Biochemist: The target is an OmpH family outer membrane protein from Saprospiraceae: MKKLLAGLAISATLMLTLVGQTTAQSTAIINIADVLENMQDYKNAQAQLDKLAEQWQQEINAEFEKIKAMYNKYNAEEVLLSETERKAREDAIVQREKEVREMQKLRFGPEGDLFQKRQQLVEPIQDKVYNAIQEYAALHNIDIILDKSSSAGLIYSNDKYDKTEDIKRKLNIK

The starting minibinder is: SAELKIRIFKFIMEQEIQQLMQALRKQFKKESKGGGEEAEELLEQIEETAKQSFNSMLEDVVQGMEEEMEEQQ

Here is the predicted structure of the unmutated complex.
């Protein structure tokens, strides 16, 4: 009886000491850009953005070709035009230049249509990745996760902390 | 007017440089297929250097045109 109780007390004490040793902070590093680049819906979003950018650039180039044609025609005919006709031609060219610059700004400028479309298509995919990371961290008791792709101050990390491939597997990619 | 001609010439050349850079980027991506992030960084570096070189040459040409305009006035 007493020897059995002493054995149980020793075993319980050993289990408590082992539990205490598992309270160390856990950190993981994930290359989120690498995860995204291997997701098919991210690849599809990029392809759609490339196609939109190409379409919008073709529209701008078409307007630019009109300006070149107007300018070449004006240069060829200038000496035959009255001062009023020269000014009309010049004003038309300047107006189209302004329109092309406005098109470029609207489509490709800061916070323009391409930027907004990229956010619209990519944001839900990023949310999917972040949710997978949060589930992984909860299951594996990870306290801190760093994004290797965006952390400019992260000069070195041991590969054992890199969980990028685990996240890829959780998302059923690569 | 000479001032307008210089303005439109500069605009046209800026746009043609943009189109050239687009074509070079497309061709480079085609030839470096599978190169990944390092190939893309190299492409950006090459593109930026080429843009700077072309813009510098364009500024020299425009300055020469402006100087000719001033001498004729």

Structural biologist: All structures and binding effects here are model predictions, not experimental findings.

Biochemist: Rate K5A/R7H/Q22K: helps, hurts, or neutral?

Structural biologist: It hurts predicted binding badly. In the starting binder's first helix, K5 lies against target Y71 and forms a salt bridge with E78, R7 pairs with target E97, and Q22 grazes Q57 and N61. Removing those positive charges may be costly, but the mutant has no reliable pose, and no single swap can be blamed.

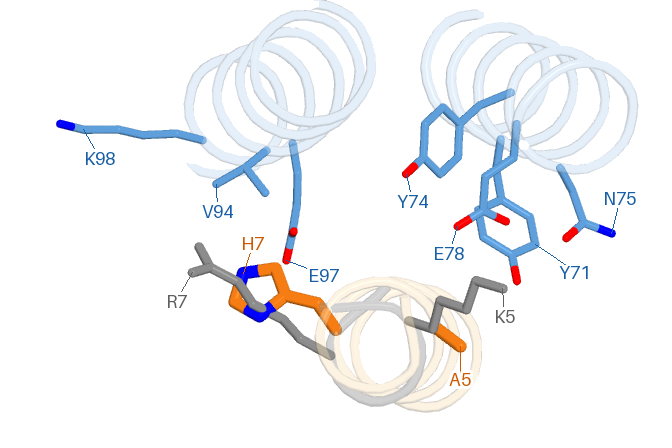
R7H and K5A near target Y71, E78 and E97, with old side chains gray, new ones orange and target residues blue. Each close-up shows one of several predicted models, with close polar atoms joined by dashes; some don't hold up in repeat predictions, and the text doesn't count them.

Biochemist: Does K5F compromise binding relative to the reference?

Structural biologist: Yes, the model says it does. Phenylalanine cannot replace lysine's salt bridge to target E78, a plausible cause, though the complex is too uncertain to show where the ring goes.

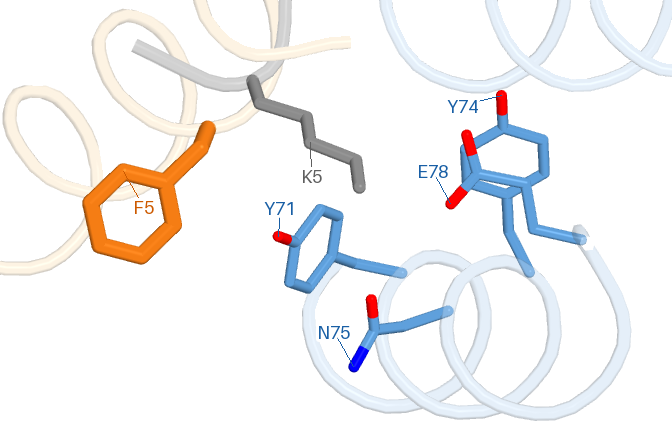
K5F near target Y71 and E78.

Biochemist: Does R7N/I12F/Q22S favour or disfavour binding?

Structural biologist: It is predicted to disfavour it. Asparagine lacks R7's charge for target E97, while I12F enlarges a side chain resting on target F64, K68 and Y71. Without a dependable pose, I can't separate these effects from Q22S. The starting design remains the reference.

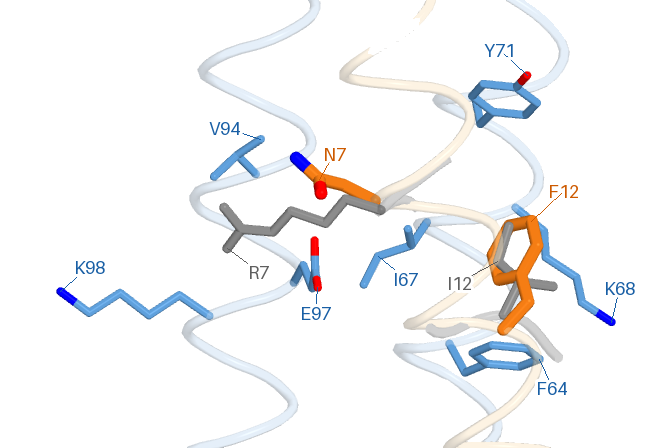
I12F and R7N near target F64, K68, Y71 and E97.

Biochemist: Say we engineered L4F into the binder. Gain, loss, or no real change?

Structural biologist: A large predicted gain. Near the start of the first helix, leucine touches target E90 and V94. Phenylalanine keeps both and also reaches Y71, Y74 and I93, apparently filling a hydrophobic patch between target helices. Binder Q22 also gains a hydrogen bond to target Q57. This becomes the reference.

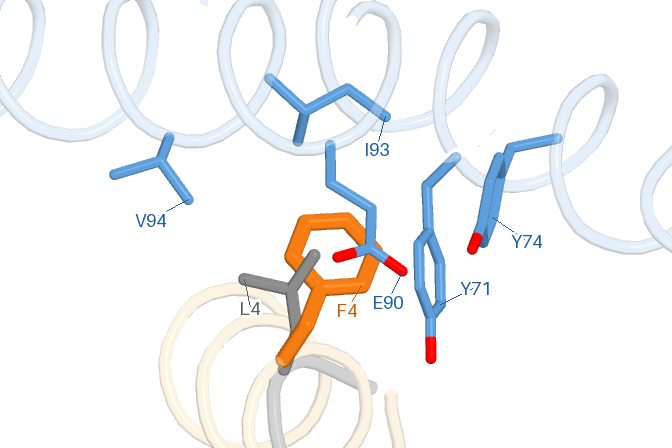
L4F among target Y71, Y74, E90, I93 and V94.

Biochemist: Should I expect I12F/Q18L/Q22F to leave binding intact, or change it?

Structural biologist: Expect a change for the better. F12 adds target I67 to isoleucine's contacts. F22 trades the Q57 hydrogen bond for packing along target A53, E54 and Q57, while L18, like the glutamine, only brushes Q104. Binder K29 gains a salt bridge to target D50. Broader packing may explain the result, but the credit is shared, and all these swaps carry forward.

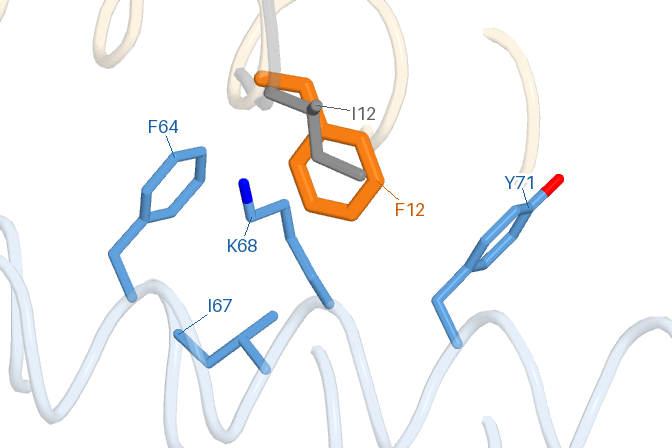
I12F beside target F64, I67, K68 and Y71.

Biochemist: True or false: F4E/F12Y/E16A weakens binding.

Structural biologist: True, as modelled. E4 gives up the hydrophobic patch and puts a negative charge beside target E90. Y12 loses target I67 and Y71, and A16 drops the salt bridge to K68. Any of these could contribute.

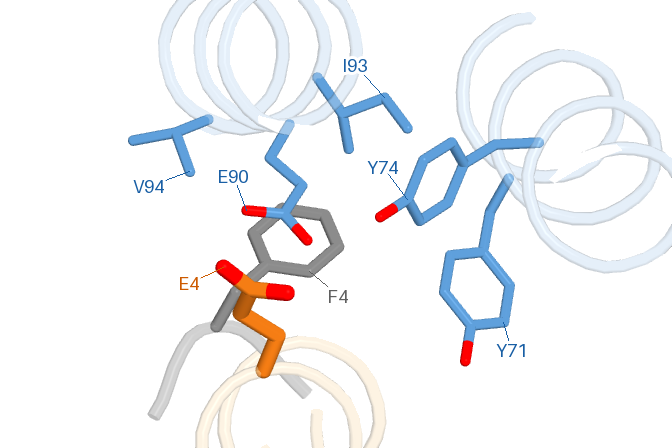
F4E near target Y71, Y74, E90, I93 and V94.

Biochemist: Rate I17F: helps, hurts, or neutral?

Structural biologist: It helps in the prediction and joins the reference. Neither residue at this first-helix position makes lasting contact with the target. Binder R7 gains packing against target E97, but the contacts don't really explain the improvement.

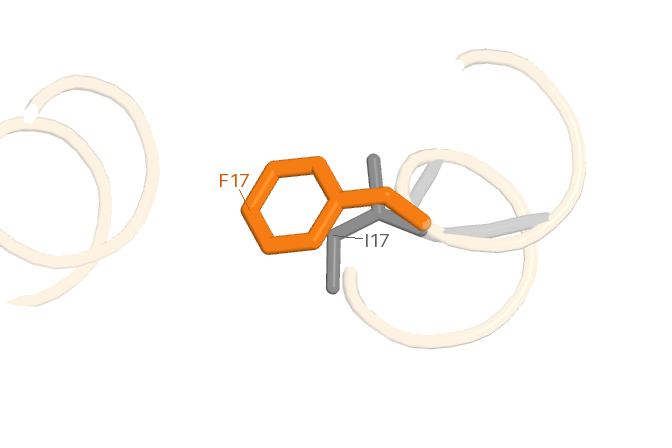
I17F, with no target residue close enough to draw.

Biochemist: Does F11M compromise binding?

Structural biologist: Yes, computed binding weakens. F11, on the first helix, sits among target F64, I67, E97, V100 and R101. Methionine loses V100 and R101, and neighbouring binder F12 loses I67. A slim, flexible chain probably fills this space less well than a broad ring.

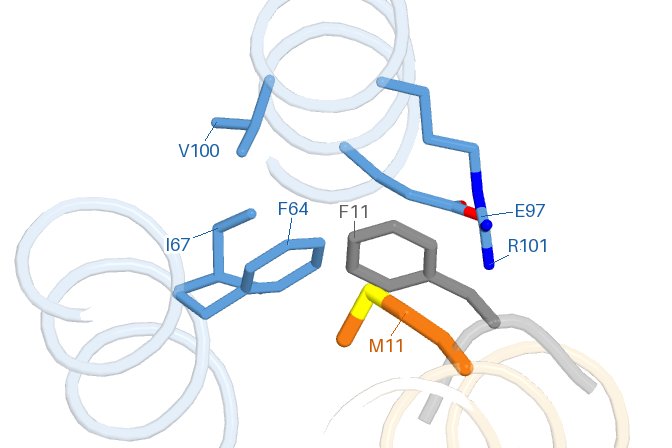
F11M among target F64, I67, E97, V100 and R101.

Biochemist: Comment on whether Q52S favours or disfavours binding.

Structural biologist: Neither, by prediction. This position is on the binder's second helix, and neither side chain engages the target consistently. The reference stands.

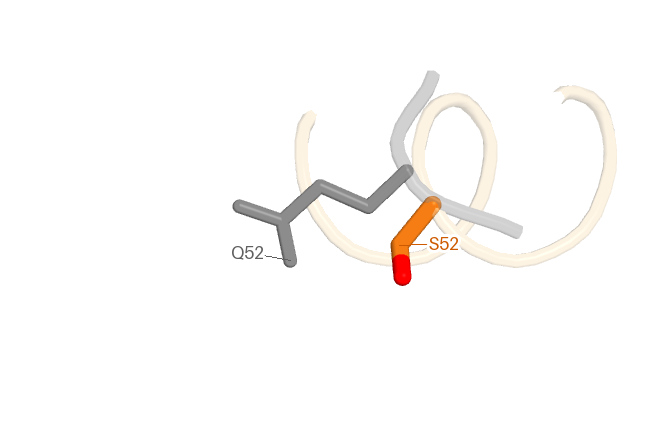
Q52S, with no target residue close enough to draw.

Biochemist: Say we introduced F12W. Gain, loss, or no real change?

Structural biologist: No real predicted change. Tryptophan keeps target F64, K68 and Y71 but misses I67. The site seems to accept a larger ring without rewarding it, so F12 stays.

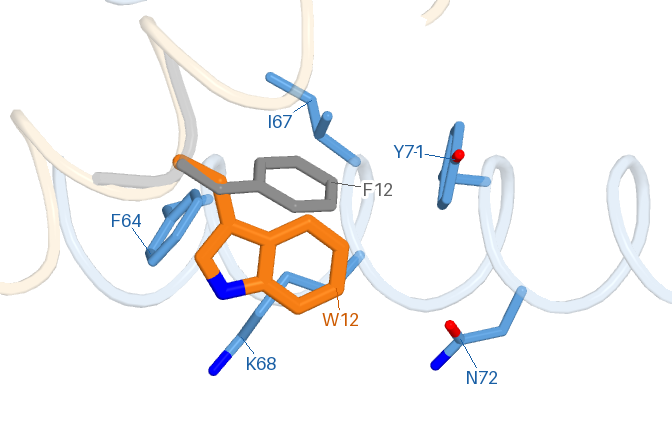
F12W near target F64, I67, K68 and Y71.

Biochemist: Should I expect F4R to leave binding intact?

Structural biologist: Expect a change for the worse. Arginine makes a salt bridge with target E90 but abandons Y71, Y74, I93 and V94, and binder S1 loses its backbone hydrogen bond to E90. Even a complementary charge appears to be a poor exchange for burying the ring.

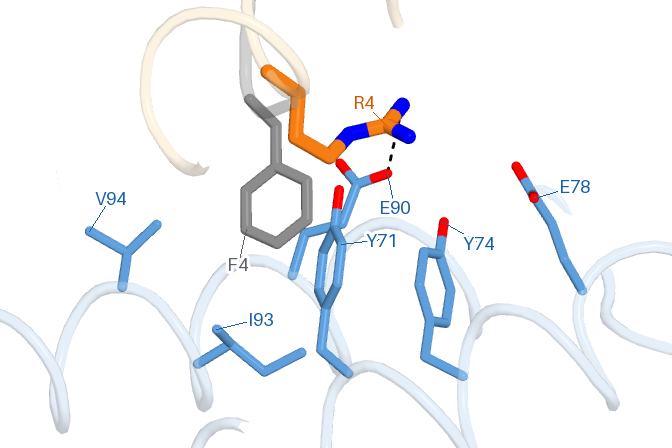
F4R near target Y71, Y74, E90, I93 and V94.

Biochemist: True or false: E37L makes the binder weaker.

Structural biologist: False; modelled binding barely shifts. Binder E37, on the second helix, only skims target A33. Leucine rests against it and makes a backbone hydrogen bond with the target's own E37. These contacts seem peripheral, and the swap isn't kept.

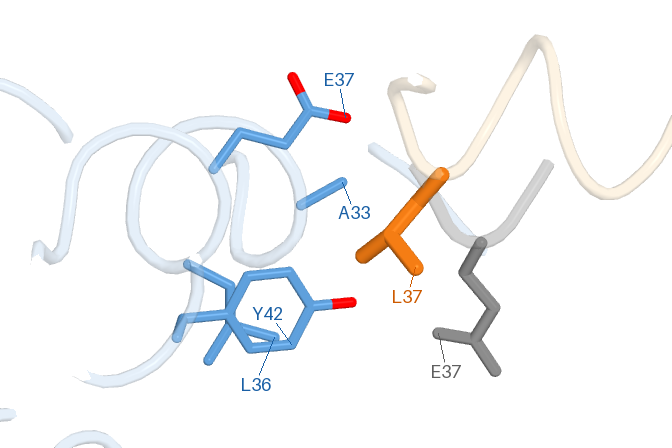
Binder E37L near target A33 and E37.

Biochemist: Rate K5M/R7M/Q15T: helps, hurts, or neutral?

Structural biologist: It hurts predicted binding. M5 lies on target Y71 and M7 keeps contact with V94 and E97, but the salt bridges to E78 and E97 are gone. T15 still touches target F64 without glutamine's hydrogen bond to Q104. Binder I8, F11 and F12 also lose some packing. The polar links probably matter, though their separate worth is unresolved.

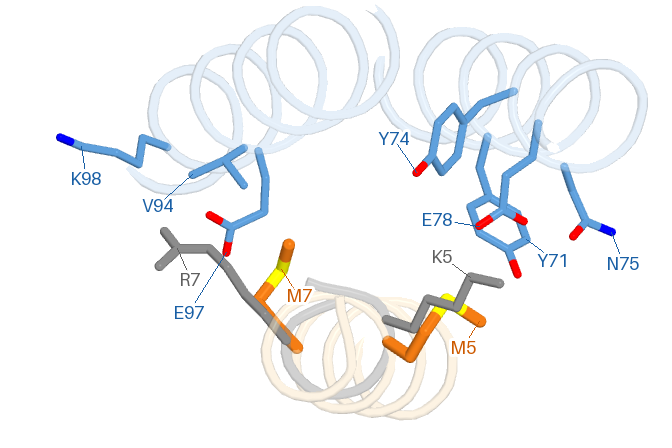
R7M and K5M near target Y71, E78, V94 and E97.

Biochemist: Does M57A compromise binding relative to the reference?

Structural biologist: No, it roughly matches it in the model. Neither residue at this second-helix position holds a contact with the target. Binder G36 gains a backbone hydrogen bond to target E37, to no evident benefit, and M57 stays.

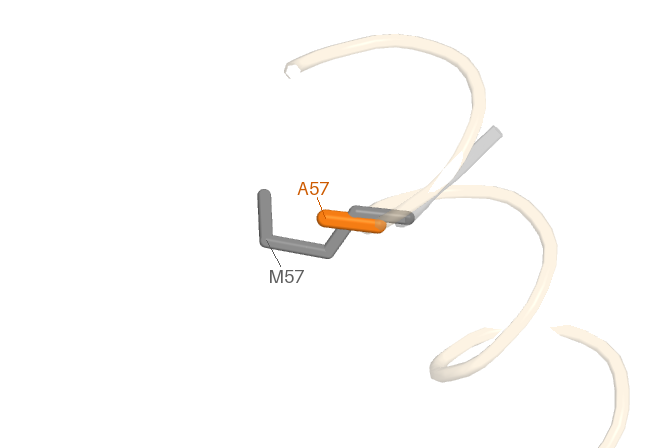
M57A, with no target residue close enough to draw.

Biochemist: Comment on whether I8E favours or disfavours binding.

Structural biologist: The prediction is that it disfavours binding. Binder I8 sits between F4 and F12, against target Y71 and I93. Glutamate keeps Y71 and hydrogen-bonds to N75 but loses I93, and binder K5's salt bridge to target E78 also goes. A charge is probably ill suited to this greasy stretch.

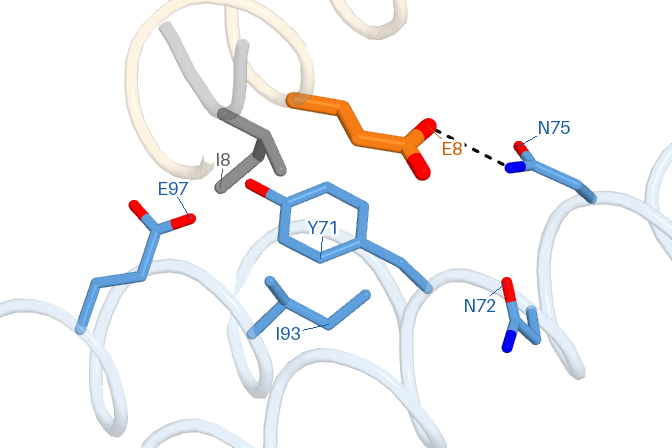
I8E near target Y71, N75 and I93.

Biochemist: Say we engineered in F4M/K5L/F11Y. Gain, loss, or no real change?

Structural biologist: A large predicted loss. M4 holds only target E90 and I93, L5 exchanges the E78 salt bridge for contact with Y71, and Y11 loses V100. Tyrosine's hydroxyl may suit that nonpolar spot poorly, but the damage can't be assigned to one swap.

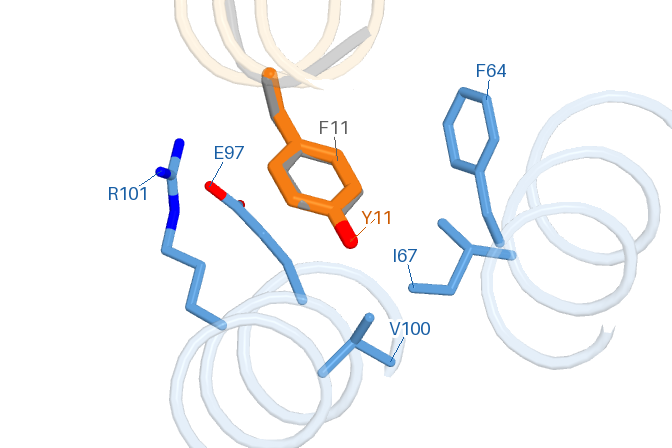
F11Y among target F64, I67, E97, V100 and R101.

Biochemist: Which design comes out best overall?

Structural biologist: The one carrying L4F/I12F/I17F/Q18L/Q22F, with a confidently modelled interface and far better predicted binding than the start: SAEFKIRIFKFFMEQEFLQLMFALRKQFKKESKGGGEEAEELLEQIEETAKQSFNSMLEDVVQGMEEEMEEQQ

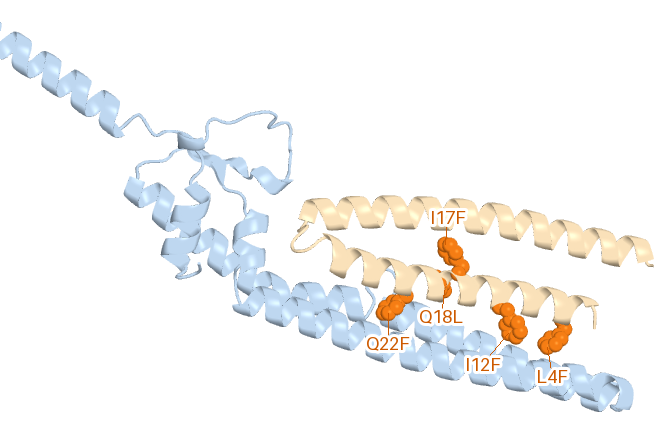
The final complex, with the target pale blue, the binder pale orange and side chains that differ from the start as orange spheres.

Biochemist: So what does this target want from a binder?

Structural biologist: The predictions favour a helix with a hydrophobic face laid along the target's helices. Binder F4 fills the patch around target Y71, Y74, I93 and V94, I8 continues it, and F11 reaches F64, I67 and V100. Position 12 takes phenylalanine or tryptophan about equally. F22 extends the packing to target A53, E54 and Q57, though its own contribution isn't isolated, and F17 helps for unclear reasons.

Around that face, the favoured design has complementary charges: binder K5 with target E78, R7 with E97, E14 with R101, E16 with K68, K26 with E54 and K29 with D50. Binder Q15 and Q19 hydrogen-bond to target Q104 and N61. Among these polar positions, only K5 is swapped alone.

The predictions argue against charges at binder positions 4 and 8, methionine at 11, and giving up the lysine at 5. The second-helix swaps at 37, 52 and 57 make little computed difference.